Designing a minibinder against a Frankiaceae thiol-disulfide isomerase or thioredoxin

Target sequence: MIPAVDRKPAPAMSGRTLTGDAFDLSSIRGRPAVVNFWASWCGPCRAETRALVEMAQTHPEVAFIGVNREADGSSAARAFVRDNAVRYPNIVDERGTVAARWNVPGLPTTFVLDSDGRIAARLFSAVTSESLNAVIAGLT

Starting binder sequence: SKEEKYEKVKELVKEIFKERLGDEWEFMMRSALGDPESARIFLEYMIEHNHPKILTKEEAEEFLKILN

Predicted starting complex, target first:
Amino acid sequence: MIPAVDRKPAPAMSGRTLTGDAFDLSSIRGRPAVVNFWASWCGPCRAETRALVEMAQTHPEVAFIGVNREADGSSAARAFVRDNAVRYPNIVDERGTVAARWNVPGLPTTFVLDSDGRIAARLFSAVTSESLNAVIAGLT
Amino acid sequence: SKEEKYEKVKELVKEIFKERLGDEWEFMMRSALGDPESARIFLEYMIEHNHPKILTKEEAEEFLKILN
Repeated sequence: MIPAVDRKPAPAMSGRTLTGDAFDLSSIRGRPAVVNFWASWCGPCRAETRALVEMAQTHPEVAFIGVNREADGSSAARAFVRDNAVRYPNIVDERGTVAARWNVPGLPTTFVLDSDGRIAARLFSAVTSESLNAVIAGLT
Repeated sequence: SKEEKYEKVKELVKEIFKERLGDEWEFMMRSALGDPESARIFLEYMIEHNHPKILTKEEAEEFLKILN
């Protein structure tokens, strides 16, 4: 957990979701957030998805946002979110512009934001319910 | 050994990624081939979902045979 005094604002993020809706990170202002960078071809991303979905369901006070970086169109990503009941918005980042702005080194990468929109944690490996719960609990 | 097979597959995939993915090749290597189990899952996914700009089904099948 990054101490509050050392946290930096999350980079800007806006775009279209996999369902075609517009999304802007400013829309979740005042809430803590989990921002998960993933792709359907990424094995560890697939392995962590159940934990993310469960934590989203049990923590409605926390905004969950996926950023999907598919190299070959979005049809596999749409199938993946349908098959795994991922209900939170997933921004299409096919060109990798969002991932670059957020300095994502590889997938999966999960950022946890505090309610002020500052980066409180960066998780560079697949998350578990235990690791996410610990970071979310530390936001207070 | 399993480590030797995995490293062989990594080298083969790396050359393909350098050719096809431009500046993204290192990101993709880290994301798809970070360990032997991730590599297996990735290759199986390429076979199932036909991502020819990344790997063809035929290439993924060949590499999975090496890994096994």

All structures and effects described here came from computational prediction, and no binding was measured.

1. The E24V variant of the binder was predicted to lose much of its affinity relative to the baseline, meaning the best design so far, here the starting sequence. E24, in the binder's second helix, had formed a salt bridge with the target's R69. With valine there, the model could not place the binder on the target with confidence. Valine is short and uncharged, so the charge pair may have been an important anchor. E24 was retained.

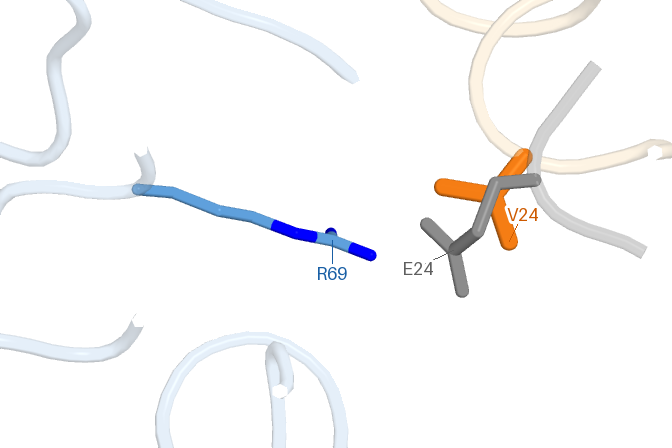
E24V laid onto the earlier design's pose near the target's R69, with the old side chain in gray, the new one in orange and target residues in blue. Dashes in these pictures mark polar contacts in a single prediction; the text follows the consensus of the predictions, so the two can differ.

2. Next to the baseline, the P36I variant was predicted to bind the target about equally well. Position 36 lay in the binder's third helix, and neither proline nor isoleucine made a consistent contact with the target. The added hydrophobic bulk apparently had nothing to engage, and the mutation was not carried forward.

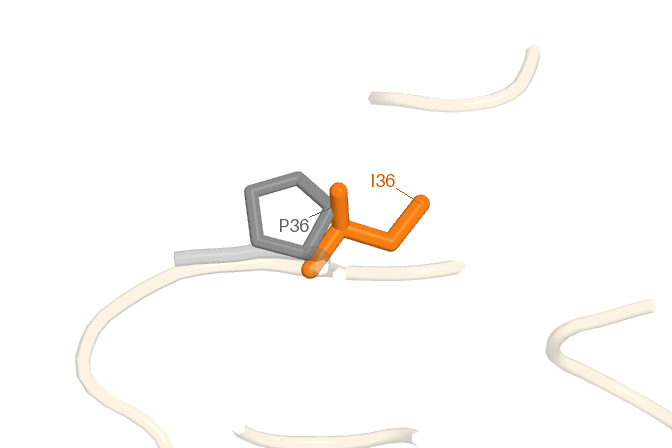
P36I, with no target residue near enough to be drawn.

3. What Y45F did to predicted binding was essentially nothing. Y45, in the third helix, had hydrogen-bonded to the target's S40 and rested against S40 and W41. Phenylalanine, which lacks the hydroxyl, gave up S40, stayed against W41 and touched the target's A76. Either the hydrogen bond was worth little or the new contact made up for it. The baseline kept Y45.

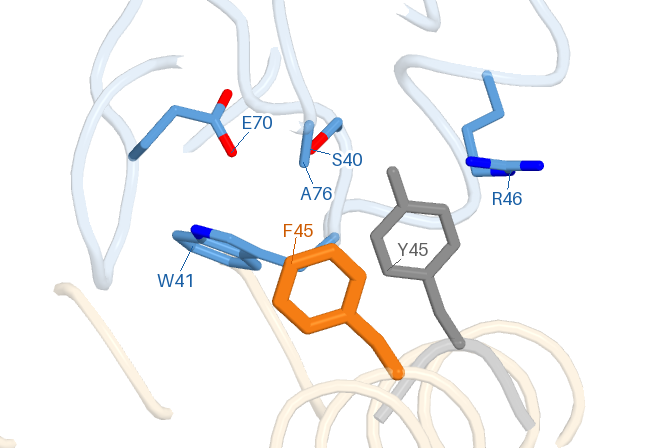
Y45F among the target's S40, W41, R46, E70 and A76.

4. When I41Y was made in the binder, predicted binding went up. The third-helix isoleucine had touched only the target's G43. Tyrosine lay against the target's W41, C42, G43 and R46, and formed hydrogen bonds to R46 and to the backbone of S40. Its broad ring and polar tip probably suited a patch that offered both surface to cover and hydrogen-bonding partners. This design became the baseline.

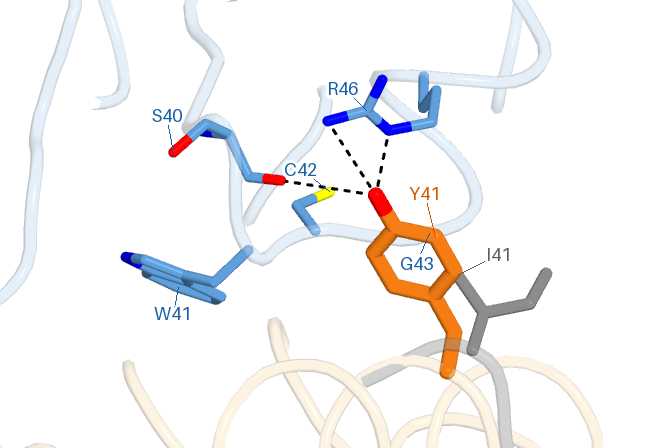
I41Y beside the target's S40, W41, C42, G43 and R46.

5. The Y41R variant suffered a large loss of predicted affinity. Where tyrosine had covered the target's W41 to G43 and hydrogen-bonded to S40 and R46, arginine left the model without a reliable bound arrangement. Arginine can donate hydrogen bonds too, but it is flexible, has no aromatic ring and would bring a positive charge near the target's R46. Any of these differences could have contributed. Y41 stayed.

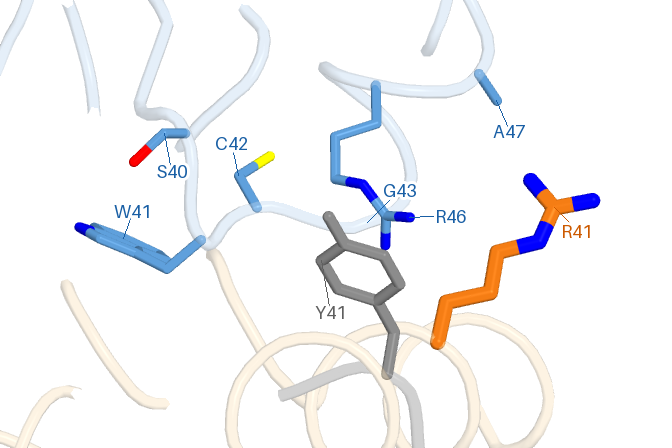
Y41R with the target's S40, W41, C42, G43, R46 and A47.

6. Compared with the baseline, the D23P variant was expected to bind about as well. This loop position, just ahead of the binder's E24, had no lasting contact with the target as either residue. Removing a charge and restricting the backbone there seemed to matter little, and the baseline kept D23.

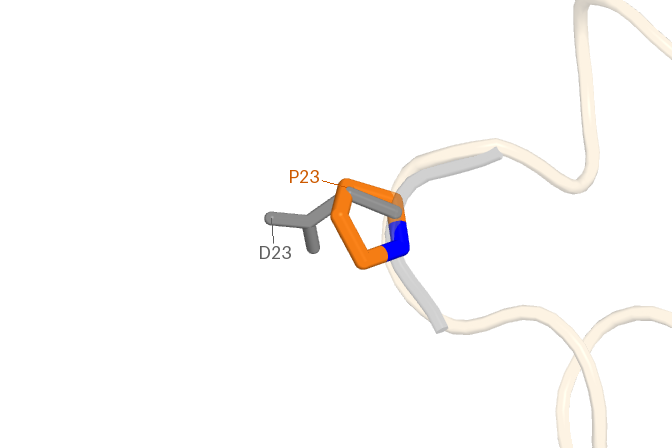
D23P, shown without target residues because none lay close enough.

7. The effect of F42V on modelled binding was to reduce it sharply. F42, in the binder's third helix, had pressed against the target's W41, whereas valine only grazed it. A tryptophan presents a wide, mostly nonpolar face, and the small branched side chain was probably too short to cover it as the phenyl ring had. F42 was retained.

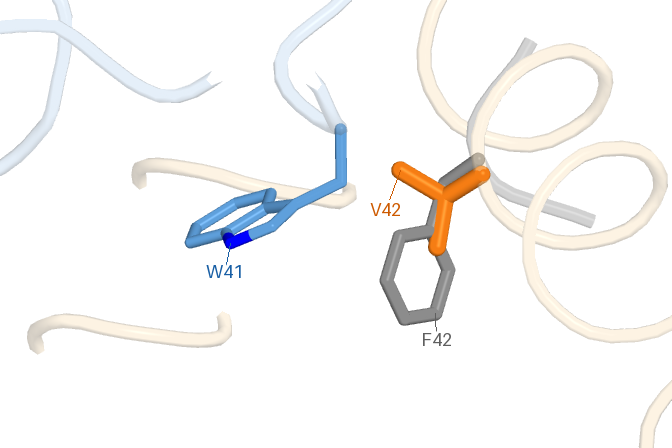
F42V next to the target's W41.

8. With H51K in the binder, predicted binding rose. H51, in the loop after the third helix, had touched and hydrogen-bonded to the target's D72. Lysine stayed against D72, formed a salt bridge with it and hydrogen-bonded to its backbone. Elsewhere, the binder's Y45 gained a hydrogen bond to the target's E70, while the binder's I54 lost contact with the target's A71. A long, positively charged side chain plausibly suited this acidic loop better than a mostly neutral histidine. The new baseline carried I41Y+H51K.

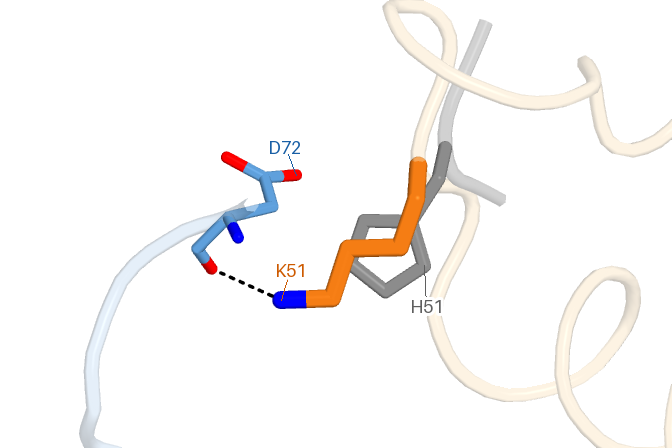
H51K alongside the target's D72.

9. The Y45H variant gained predicted affinity. Histidine kept tyrosine's contacts with the target's S40 and W41, including the hydrogen bond to S40, and added a bond to the S40 backbone while giving up the one to E70. Nearby, the binder's H49 met the target's A76, and the binder's K51 reached the target's W41 and moved its salt bridge from D72 to E70. Since the similarly sized phenylalanine had made no difference earlier, a smaller polar residue may have helped by leaving room for its neighbors. H45 entered the baseline.

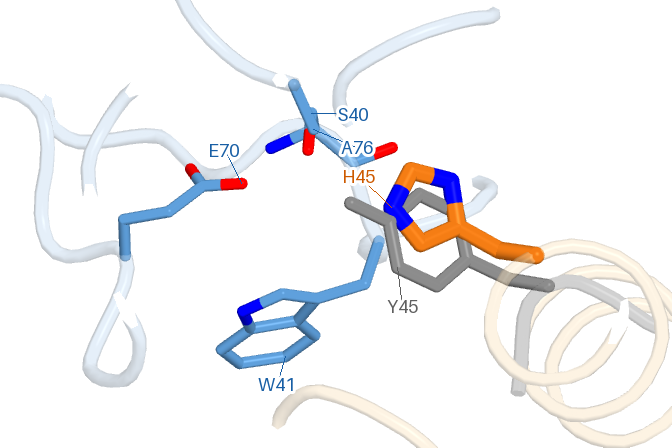
Y45H amid the target's S40, W41, E70 and A76.

10. Next to the baseline, the A32E variant was predicted to bind far worse. A32, in the binder's second helix, had sat against the target's W41, and with glutamate no dependable complex emerged. A likely reading was that a space suited to a methyl group could not take a longer side chain, especially one whose charge needs water or a partner. Alanine was kept.

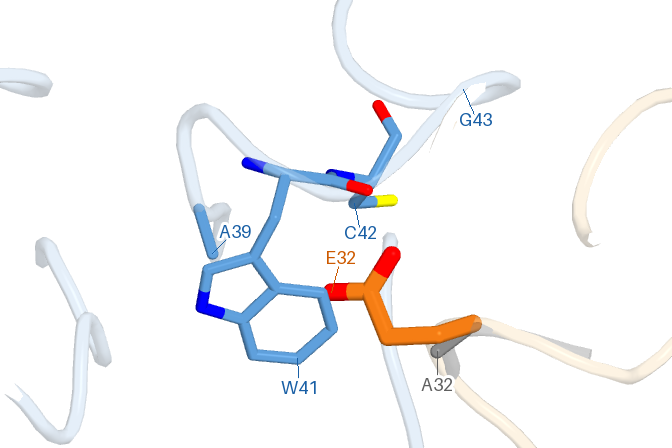
A32E superimposed on the earlier design's pose, with the target's A39, W41, C42 and G43.

11. What I54L did to computed binding was next to nothing. In the baseline, this loop isoleucine touched the target's D72, while leucine touched the target's W41 instead. The two side chains are alike in size and hydrophobicity, and one contact appeared to be traded for another of similar value. I54 remained.

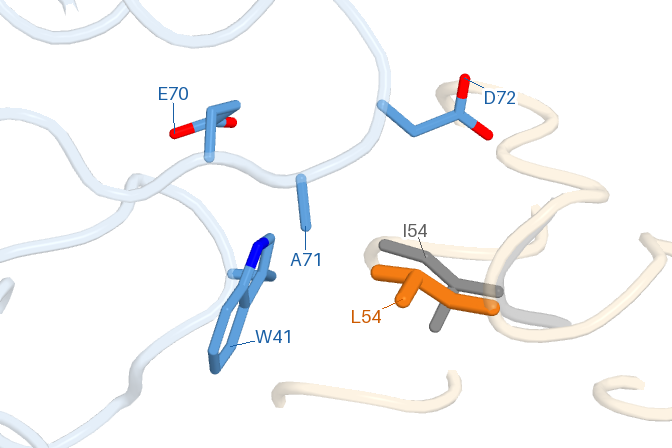
I54L near the target's W41, E70, A71 and D72.

12. When F27L was introduced, predicted binding went down. From the second helix, F27 had spanned the target's R69 and the loop made up of V104, P105, G106 and L107. Leucine retained only P105. Hydrophobic character alone was apparently insufficient, and the reach and flat face of the ring probably allowed it to bridge these two parts of the target. The baseline kept F27.

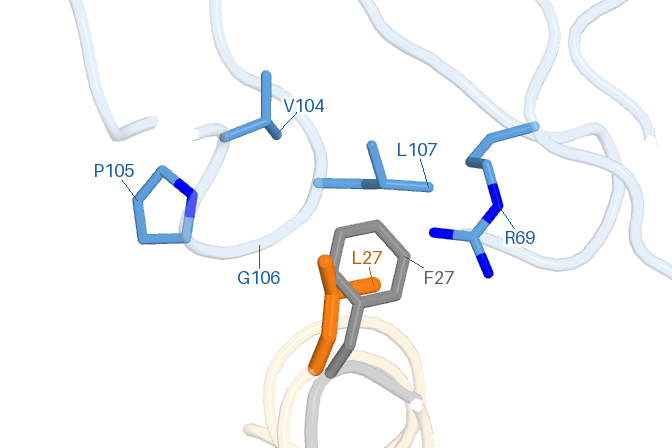
F27L against the target's R69, V104, P105, G106 and L107.

13. The S31N variant lost a great deal of predicted affinity. S31, in the second helix, had touched the target's W41 and L107 and hydrogen-bonded to the L107 backbone. Asparagine preserved all of this and also touched G106, but the binder's F27 came away from the target's V104, P105 and G106. The larger side chain seemed to have displaced its neighbor, which showed how a mutation can look harmless at its own position and still be costly. Serine stayed.

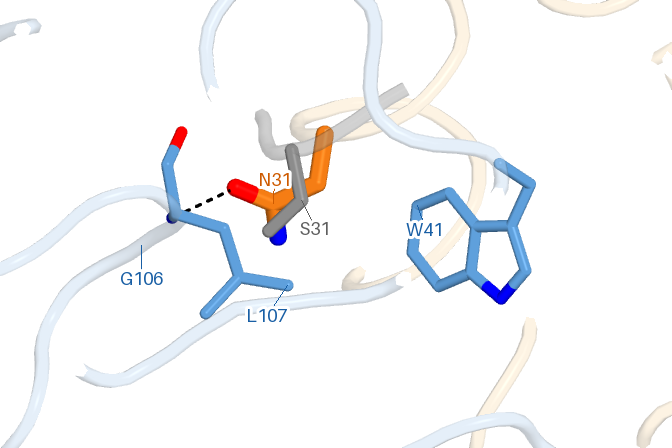
S31N with the target's W41, G106 and L107.

14. Relative to the baseline, the F42Y variant was expected to bind less well. Both rings lay against the target's W41, so the differences appeared elsewhere. The binder's H45 lost its hydrogen bond to the target's S40 backbone, and the binder's K51 and K53 lost contact with the target's W41 and D72, respectively. The added hydroxyl may have disturbed a snug fit. Taken with the valine result, this suggested a site suited to a large, wholly nonpolar side chain, and F42 was kept.

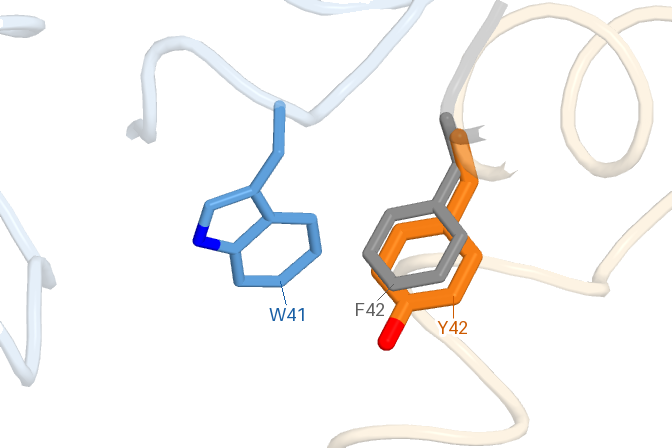
F42Y beside the target's W41.

15. The effect of K53F on predicted binding was to reduce it. K53, in the same binder loop as K51, had leaned on the target's D72 and hydrogen-bonded to it through its own backbone. Phenylalanine scarcely reached D72. The binder's K51 also lost the target's W41 and its bond to the D72 backbone, and the binder's H45 lost its bond to the target's S40 backbone. Phenylalanine has the same backbone groups as lysine, so the uncharged ring probably altered how the loop sat against this acidic surface. K53 was retained.

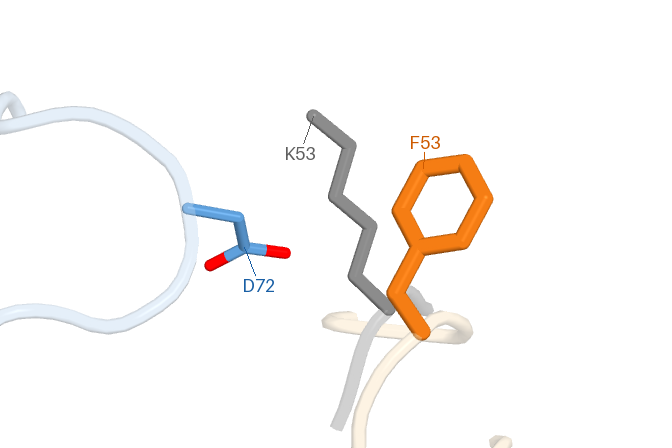
K53F next to the target's D72.

16. When Y41K was made, predicted binding fell steeply. In this baseline, tyrosine hydrogen-bonded to the target's S40 backbone and covered W41, C42, G43 and R46. Lysine touched only G43, and the binder's H45 and K51 lost their links to the target's S40 backbone and W41, respectively. Isoleucine had also touched only G43, so lost coverage may not have been the whole explanation. The poor predictions for both lysine and arginine were consistent with repulsion from the target's R46. Y41 stayed in place.

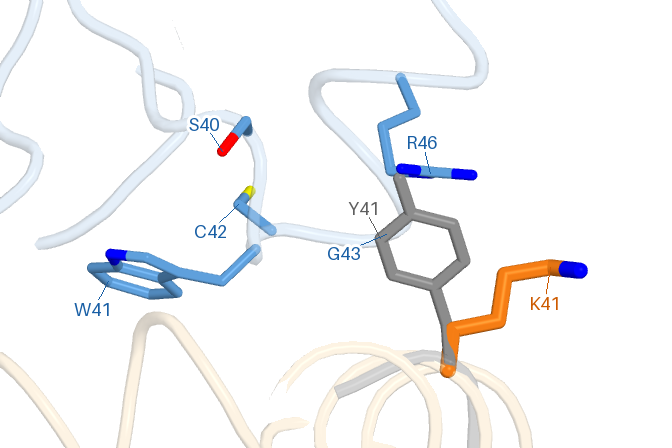
Y41K among the target's S40, W41, C42, G43 and R46.

17. The H49L variant was computed to lose much of its affinity. Histidine and leucine both touched the target's A76 from this third-helix position. With leucine, however, the binder's H45 no longer bonded to the target's S40 backbone, and the binder's K51 left the target's W41. The same losses had accompanied the milder setback of F42Y, so the contacts did not explain the size of this drop. H49 was kept.

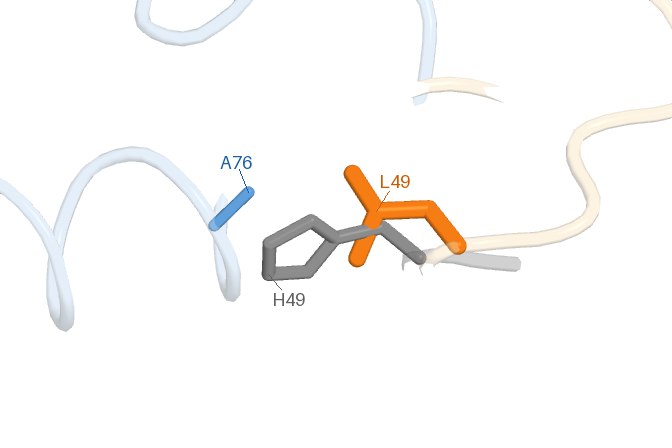
H49L near the target's A76.

18. Next to the baseline, the H45S variant was predicted to bind better. Serine gave up all of histidine's contacts with the target's S40, including the hydrogen bonds, and touched only W41. Meanwhile, the binder's K51 gained hydrogen bonds to the backbone of the target's A71 and G73, and the binder's I54 regained A71. Across tyrosine, phenylalanine, histidine and serine, the steps to a clearly smaller side chain were the ones that helped, perhaps by letting the binder's loop settle against the target. Bonding from position 45 to S40 appeared dispensable. S45 joined Y41 and K51 in the baseline.

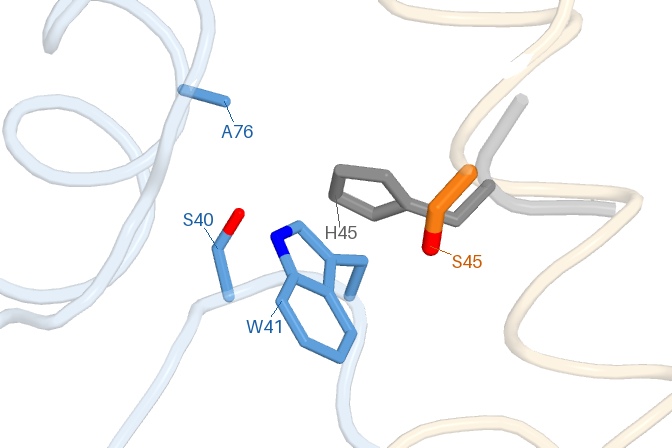
H45S with the target's S40, W41 and A76.

19. What K51V did to modelled binding was to reduce it. Lysine had touched the target's W41, E70 and D72, formed a salt bridge with E70 and hydrogen-bonded to the backbone of A71, D72 and G73. Valine merely touched D72, and the binder's K53 lost its backbone hydrogen bond to that residue. As in the comparison with histidine, lysine's length and charged tip seemed to be what suited this loop. K51 was retained.

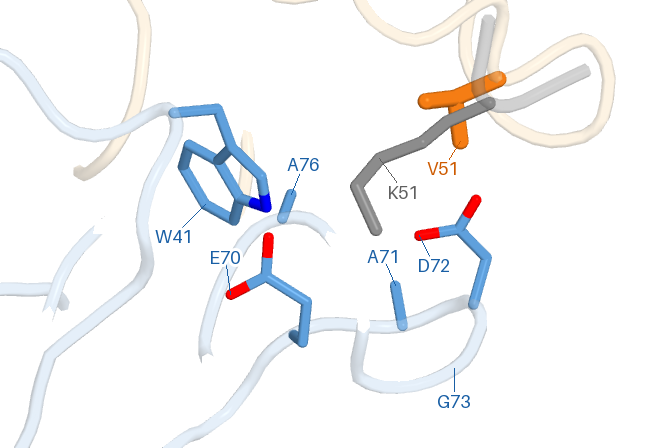
K51V beside the target's W41, E70, A71, D72, G73 and A76.

The best design overall was design 18, which carried I41Y+Y45S+H51K relative to the start. It was predicted to bind far better than the starting binder, and its interface was modelled with confidence.

Final binder sequence: SKEEKYEKVKELVKEIFKERLGDEWEFMMRSALGDPESARYFLESMIEHNKPKILTKEEAEEFLKILN

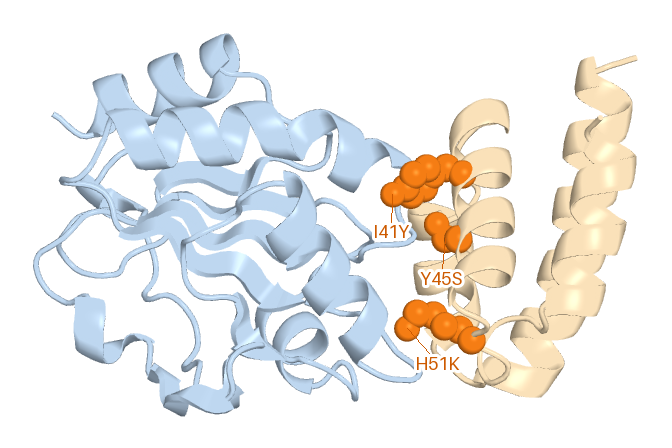
The whole final complex, with the target in pale blue, the binder in pale orange and the side chains that differ from the start as orange spheres.

The predictions favored a binder built around the target's W41, which was contacted by binder residues M28, S31, A32, Y41, F42, S45, M46 and K51. Around it, they favored phenylalanine at binder position 42, small side chains at 31, 32 and 45, and tyrosine at 41 to cover the target's W41, C42, G43 and R46 and bond to the S40 backbone.

On the target's R69 and its V104 to L107 loop, the predictions favored an acidic residue at binder position 24 and an aromatic ring at 27, with R30 and S31 bonding to the target's backbone. Along the target's acidic E70 to G73 loop, they favored lysines at binder positions 51 and 53, with histidine at 49 against the nearby A76. Binder positions 23, 36 and 54 tolerated the substitutions tried, while M28, R30 and M46 went untested.

The changes to avoid, according to the predictions, were a positive charge at binder position 41, larger side chains at 31 or 32, shrinking the aromatic residues at 27 or 42, a hydroxyl on the ring at 42, and hydrophobic replacements at 24, 49, 51 or 53.